The target is a MaoC-like dehydratase from Alphaproteobacteria. Its binding site here consists mostly of loops, where hydrophobic side chains and accessible backbone lie among charged residues.

Target sequence: MSKSLFLDDLQVGQQWHGGPIEMTEADIIRFASEYDPQPMHIDSAAAANGRFGGIIASGWHVASVVMRDFVEVAPFGNTPLLGLKIDDLTWRVPVRPGDVLRITREVVDIARSRSKPDRGVLTMRMTVTNQEGAVVMAFTNLIQMPTRPDIDS

The starting design is a helical minibinder of 80 residues: PSAPEKAFNRLYGAVLFNQDSDDAELATENYRILFRALAKSFGGDKAAFRRLLAENPDKVEEIRAFERKHGLNFIEEYLR

Here is the predicted structure of the unmutated complex.
């Protein structure tokens, strides 16, 4: 069990690492059949004749497994978080069946609320790499996060 | 598809995603990484590499354009 961390426990440059996450063909087809049913994600024959020479994962699937990994790792423990914004979500390298993804999460900025001292905004940069070390996706996440409660006063 | 074909299509996919990249430095580093993996997949068989290029003339044209735009010469350096 991870201990709970609050906004005032963090510092710029602090990192956490996620993965490995294996992207299986079965999972790629299953996710895309429900959420992004383009032929390049679900139809092996169509994808083989397409620009990528085979099935690739939906970009939304890659983003979704990053969120699942975050929840499972729970780097801040039980601290309640509210996702506010995603900036600069960019897909840069196709993800194919059998690829193994790893995640680096880095604190880029910490901003205390001027009107609400019990919370602020954590800005994190998320970078996802494949088994070769190439960056396949990256984004910046703004998260509302509480400061440590002063409840035993 | 064979290991070289998979590596080639991954490299080409990266070129497609980054044709108008907002981060040329990252696009170039990714390209270098993926090209190294492609070259490794041939195990030094330059004739097989040339055949793969010949089989994909349109994709290769786009890849070479990407190399020129970023000041890269990896295909020709590998073939020397």
């Amino acid at each position: 069990m991870s201990k709970s961390l609050f906004l005032d426990d963090l510092q710029v440059g602090q990192q956490w690492h996620g993965g490995p996450i294996e992207m299986t063909e079965a999972d790629i087809i299953r996710f895309a059949s429900e959420y992004d049913p383009q032929p390049m994600h679900i139809d092996s024959a169509a994808a083989a004749n397409g620009r990528f020479g085979g099935i690739i994962a939906s970009g939304w699937h890659v983003a979704s497994v990053v969120m699942r990994d975050f929840v499972e790792v729970a780097p801040f423990g039980n601290t309640p978080l509210l996702g506010l914004k995603i900036d600069d979500l960019t897909w840069r390298v196709p993800v194919r069946p059998g690829d193994v993804l790893r995640i680096t999460r880095e604190v880029v900025d910490i901003a205390r609320s001027r009107s609400k001292p019990d919370r602020g905004v954590l800005t994190m940069r998320m970078t996802v790499t494949n088994q070769e070390g190439a960056v396949v996706m990256a984004f910046t996440n703004l998260i509302q996060m509480p400061t440590r409660p002063d409840i035993d006063s | 598809p064979s290991a070289p074909e998979k590596a080639f299509n991954r490299l080409y996919g990266a070129v497609l995603f980054n044709q108008d990249s907002d981060d040329a430095e990252l696009a170039t580093e990714n390209y270098r990484i993926l090209f190294r993996a492609l070259a490794k997949s041939f195990g030094g068989d330059k004739a097989a590499f040339r055949r793969l290029l010949a089989e994909n003339p349109d994709k290769v044209e786009e890849i070479r354009a990407f190399e020129r735009k970023h000041g890269l010469n990896f295909i020709e350096e590998y073939l020397r």

All structures and effects on binding are computed, not measured. In the starting model, binder helix 1 lies against target R51, F52 and the loop around V93, while helix 2 covers target E132, A134 and V135. Each candidate is made from the current lead, the best design so far, and compared with it.

With N18Q, the first candidate likely ranks alongside the current lead in predicted binding. N18, on binder helix 1, hydrogen bonds to the side chain and backbone of target R92. The longer glutamine simply rests against that arginine, and binder D22 loses its salt bridge to it. These losses carry no evident cost, but the mutation is not kept.

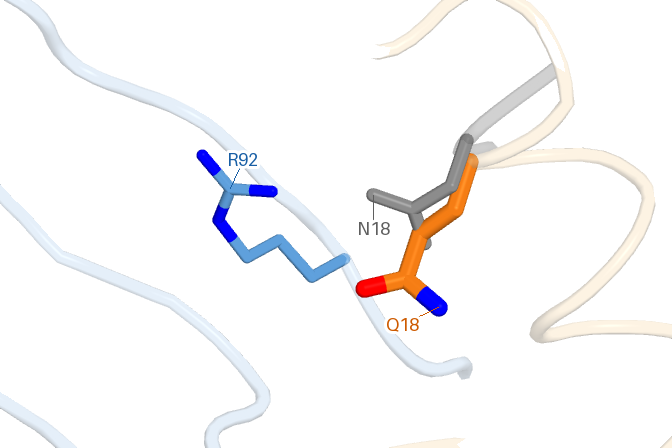
N18Q beside target R92, with the old side chain gray, the new one orange and the target blue. Here and below, any dashes link polar atoms that lie close in one sampled model; a bond that most other predictions lack is treated as absent in the text.

Relative to the current lead, F17N+L26A is predicted to strongly disfavor complex formation. Binder F17 nestles among target F52, W91, R92, V93 and P94, while L26 on helix 2 touches target R92 and V135. The candidate cannot be placed reliably on the target. Loss of hydrophobic surface is a plausible cause, although the two mutations cannot be separated.

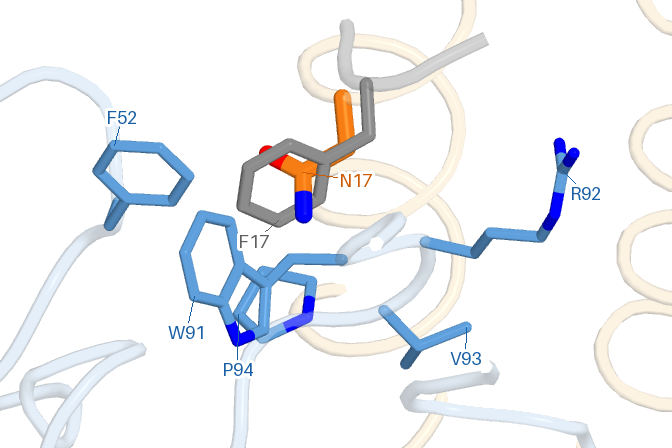
F17N among target F52, W91, R92, V93 and P94.

P1A+F17I is expected to weaken the association greatly. The binder's terminal proline only grazes the target, and alanine makes no lasting contact. I17 retains most neighbors of the phenylalanine but loses target W91, and binder N9, R10 and K59 also give up interactions. The shorter, β-branched isoleucine may fill this hollow poorly, though its effect is not isolated.

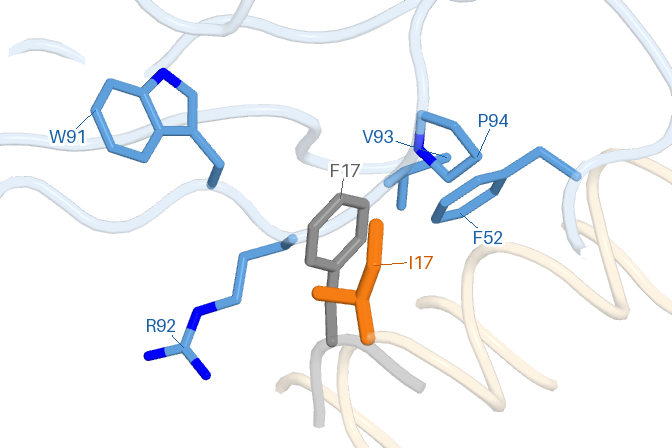
F17I with target F52 and the stretch from W91 to P94.

With R10Y+I33W, the binder likely ranks far below the current lead, and the prediction yields no dependable binding mode. R10 on binder helix 1 ordinarily touches target V93 and forms a salt bridge with target D99, while I33 on helix 2 lies against target E132 and A134. The lost charge, the added aromatic bulk or both could be responsible.

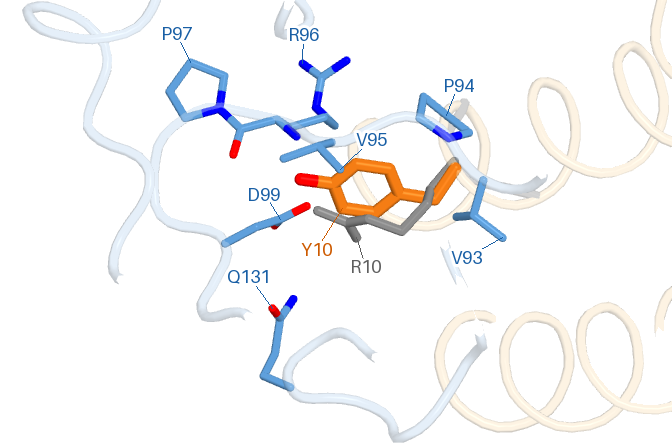
R10Y laid onto the earlier design's pose, near target V93, R96 and D99.

Relative to the current lead, N9D seems to disfavor complex formation in the model. N9 on binder helix 1 leans on target F52, whereas aspartate only brushes target F52, G53 and R96. The two side chains are nearly the same size, so the penalty may reflect the cost of placing a charge beside an aromatic ring without a firm ionic partner.

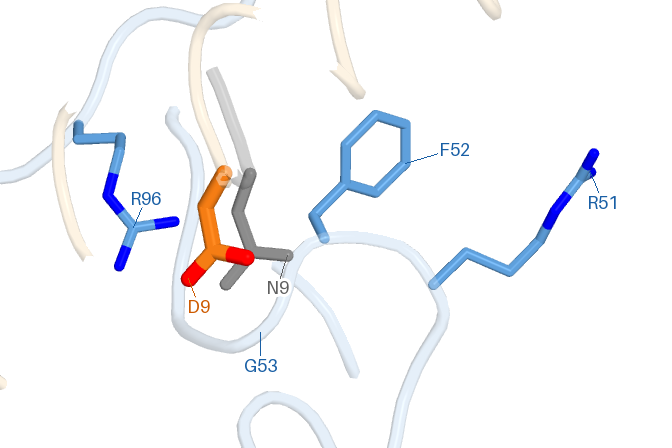
N9D near target R51, F52, G53 and R96.

N30V+I33Y is predicted to weaken the association sharply, leaving no trustworthy arrangement of the complex. N30 on binder helix 2 fits against target A134 and V135 and hydrogen bonds to the V135 backbone. A valine side chain cannot make that bond, and tyrosine may be too large for the place I33 occupies beside target E132 and A134. Either could explain the result.

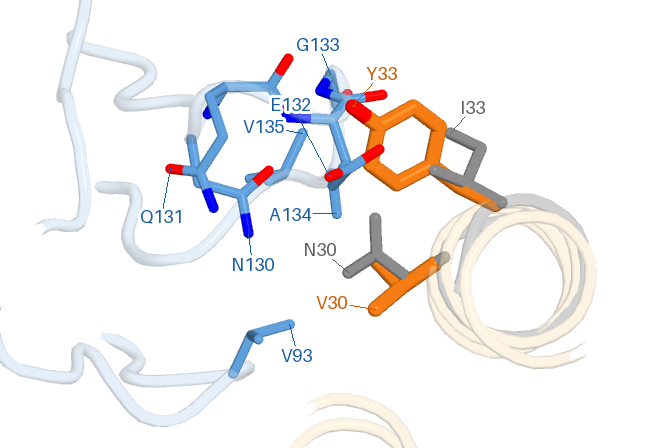
N30V+I33Y laid onto the earlier design's pose, with target V93 and N130 through V135.

With K6E, the binder likely ranks above the current lead in predicted binding. K6 on binder helix 1 makes only glancing contact with target R96, which is also positive. Glutamate forms a salt bridge there, and binder R10 now settles against the same arginine. Replacing a like charge with an opposite one probably explains the gain. This candidate becomes the current lead.

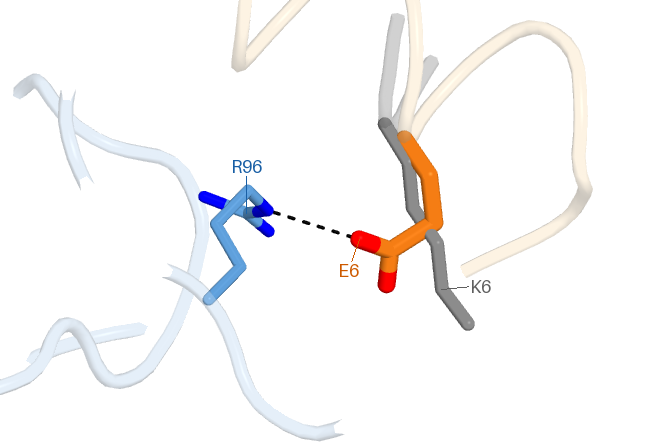
K6E beside target R96.

Relative to the new lead, L16F seems to leave modelled complex formation unaffected. Leucine and phenylalanine at this helix 1 position both lie against target R51 and F52. Binder Y12 gains a hydrogen bond and binder E62 a salt bridge to target R51, while binder N9 shifts from target F52 to R96. The added contacts bring no clear advantage, and the lead stands.

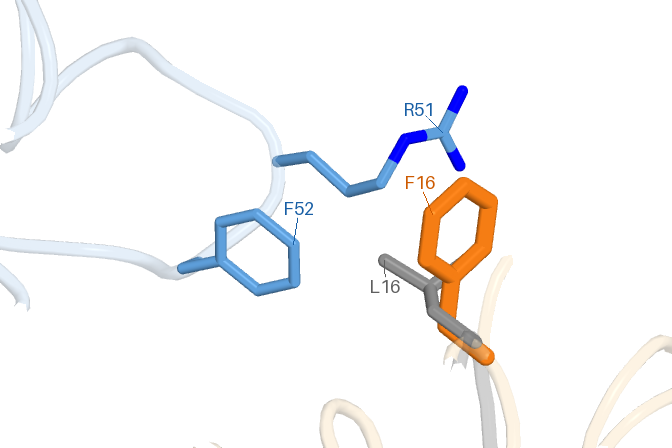
L16F with target R51 and F52.

N18Q+S21Q is predicted to strengthen the association. S21, in the binder loop after helix 1, hydrogen bonds to target R92; the longer Q21 instead reaches target T90 and bonds to the backbone of W91. Q18 keeps a hydrogen bond to the target R92 side chain, though not to its backbone. The backbone of binder D22 also engages that arginine, and binder A14 meets target V93. Since N18Q alone was neutral earlier, the reach of Q21 may be decisive, possibly with help from Q18. Both mutations join K6E in the lead.

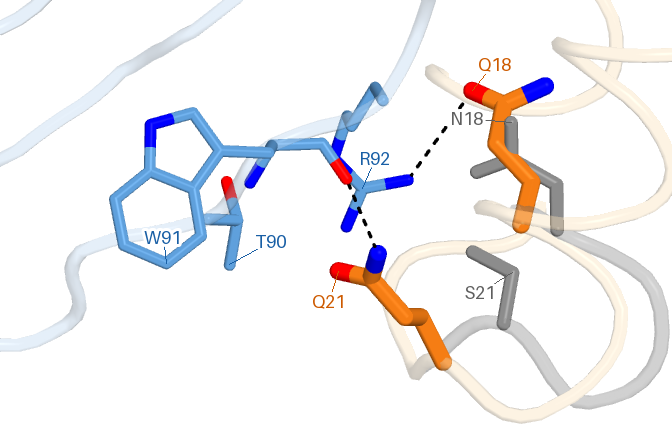
N18Q+S21Q along target T90, W91 and R92.

With N30S, the binder is expected to rank far below the current lead. Binder N30 sits against target V93, A134 and V135 and bonds to the V135 backbone. Serine scarcely reaches these residues, the bond disappears, and neighboring binder L26 and I33 lose contacts too. This single mutation suggests that polarity is not enough here: the side chain also needs suitable length and geometry.

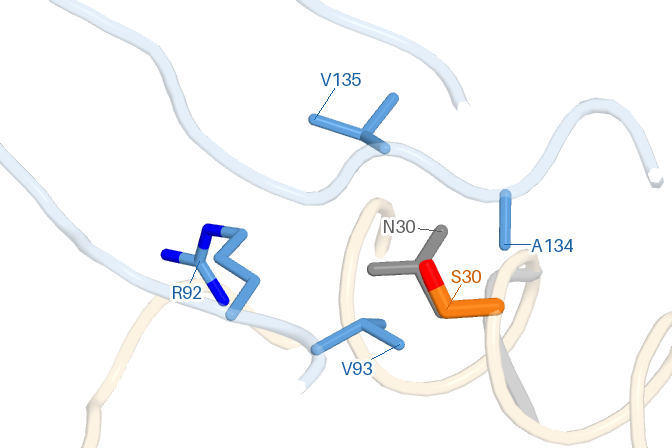
N30S with target R92, V93, A134 and V135.

Relative to the current lead, Y12F+L16I appears to leave predicted complex formation unchanged. On binder helix 1, F12 touches target R51 as tyrosine did, and I16 covers target R51 and F52 as leucine did. Binder E62 gains a salt bridge to target R51, while binder A14 leaves target V93. This edge of the interface seems tolerant of conservative changes, and neither mutation is retained.

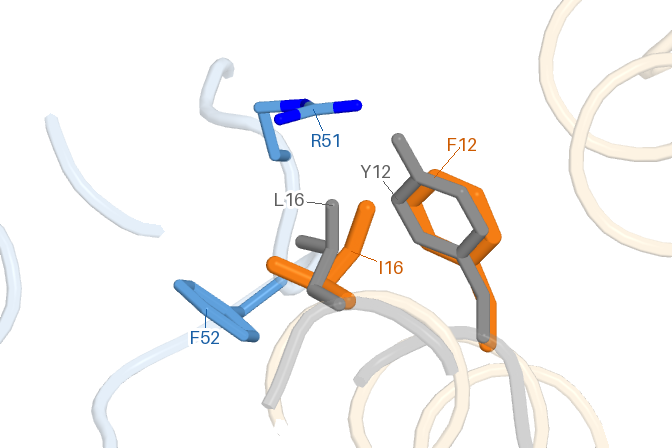
Y12F+L16I beside target R51 and F52.

L26F is computed to weaken the association greatly. On binder helix 2, phenylalanine contacts target R92 and V135, just as leucine does. Around that arginine, however, hydrogen bonds from binder Q18 and D22 give way to a bond from Q21 and a salt bridge from D23. The larger ring may disturb the polar network, although the contacts alone do not explain so large a loss.

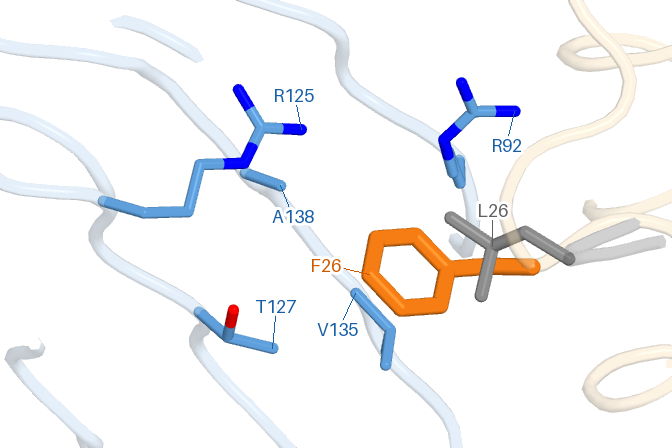
L26F among target R92, R125, T127, V135 and A138.

With P1E+Q21Y, the binder likely falls far below the current lead in predicted binding. At the previously unengaged binder terminus, E1 gains a salt bridge to target R96. Y21, however, loses the glutamine's hold on target T90 and the W91 backbone, and binder Q18 parts from target R92. A new ion pair at a flexible end apparently cannot offset these losses.

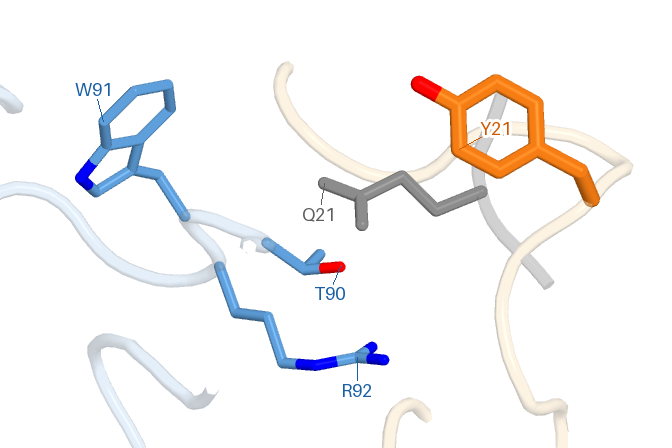
Q21Y near target T90, W91 and R92.

Relative to the current lead, P1Y+L26I is predicted to disfavor complex formation. Binder Y1 adds a hydrogen bond to the backbone of target G53, where proline had no stable contact. I26 still touches target R92 but loses V135, and binder A14 loses target V93. Together with L26F, this suggests that leucine's shape matters, though an effect of Y1 cannot be excluded.

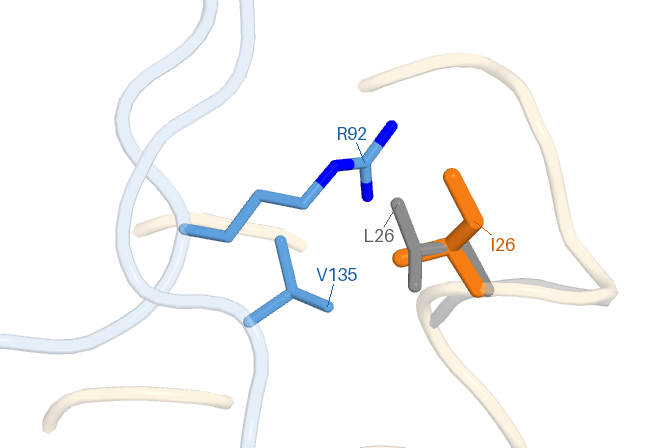
L26I with target R92 and V135.

L16F+F17M is expected to strengthen the association. On binder helix 1, F16 stays against target R51 and F52, and M17 preserves the contacts of F17, including the one with target W91 that isoleucine lost. Binder Y12 and E62 again form polar links to target R51, and binder R10 meets target R96. L16F produced the same R51 links without benefit in an earlier lead, so flexible methionine may fit the hollow better, alone or in concert with F16. Both mutations are carried forward.

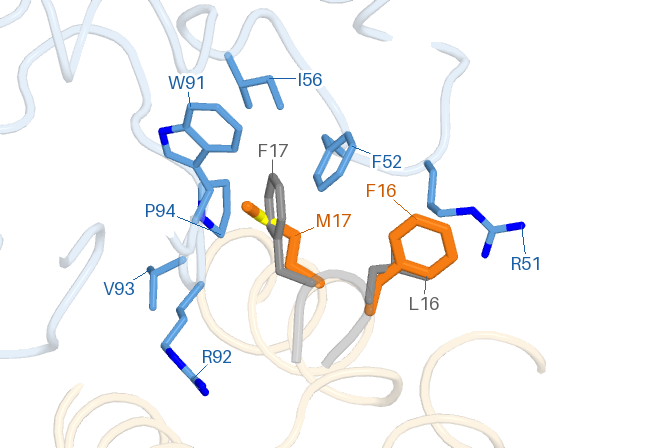
L16F+F17M with target R51, F52, I56 and W91 through P94.

With A14L+I33L, the binder is predicted to rank far below the current lead. L14 on helix 1 touches target V93, as alanine does. On helix 2, L33 keeps target G133 but loses E132 and A134, and binder N30 loses its packing against target V93 and V135. Extra bulk at position 14 might push the binder outward, or leucine might fit position 33 poorly.

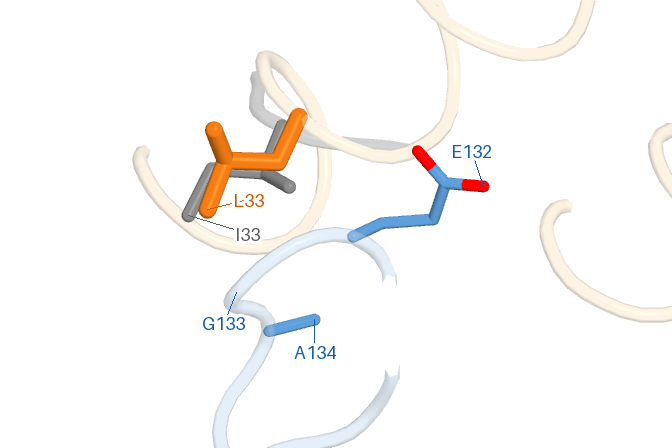
I33L beside target E132, G133 and A134.

Relative to the current lead, Q21E+N30I seems to disfavor complex formation in the model. In the binder loop, E21 loses the bond to the target W91 backbone and finds no stable partner, while binder Q18 and D22 lose their bonds to target R92. I30 touches target R92 and V135 but lacks the asparagine's backbone bond. Each mutation thus removes a link to the target main chain, and either may contribute.

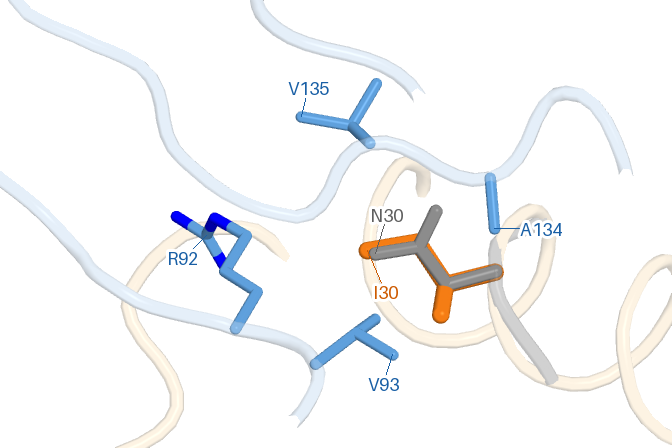
N30I with target R92, V93, A134 and V135.

The best design overall carries K6E+L16F+F17M+N18Q+S21Q. It ranks far above the starting design in predicted binding, and its interface is modelled with confidence.

Final sequence: PSAPEEAFNRLYGAVFMQQDQDDAELATENYRILFRALAKSFGGDKAAFRRLLAENPDKVEEIRAFERKHGLNFIEEYLR

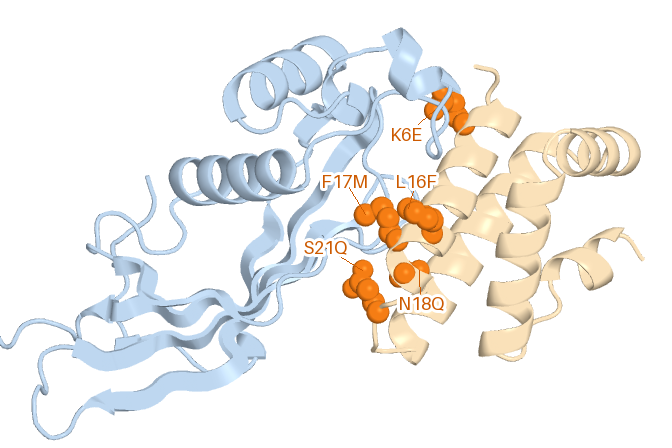
The final complex, with the target pale blue, the binder pale orange and side chains that differ from the start as orange spheres.

For this target, the predictions favor a hydrophobic center flanked by hydrogen bonds to loop backbone. Binder position 17 supplies the center, with methionine or phenylalanine reaching target F52 and W91 through P94. Binder N30 bonds to the backbone of target V135, and Q21 to that of target W91. Charges are matched by binder E6 opposite target R96 and binder R10 opposite target D99, while binder Q18, D22 and L26 surround target R92. Binder positions 12 and 16 accept conservative hydrophobic changes beside target R51.

The predictions disfavor aspartate at binder position 9, phenylalanine at 26 and serine at 30. Paired mutations argue, less directly, for keeping A14 small, retaining R10, Q21, L26 and I33, and avoiding shorter residues at 17 or nonpolar ones at 30. New contacts at the binder's terminus appear to be a poor exchange for a close fit along the target's loops.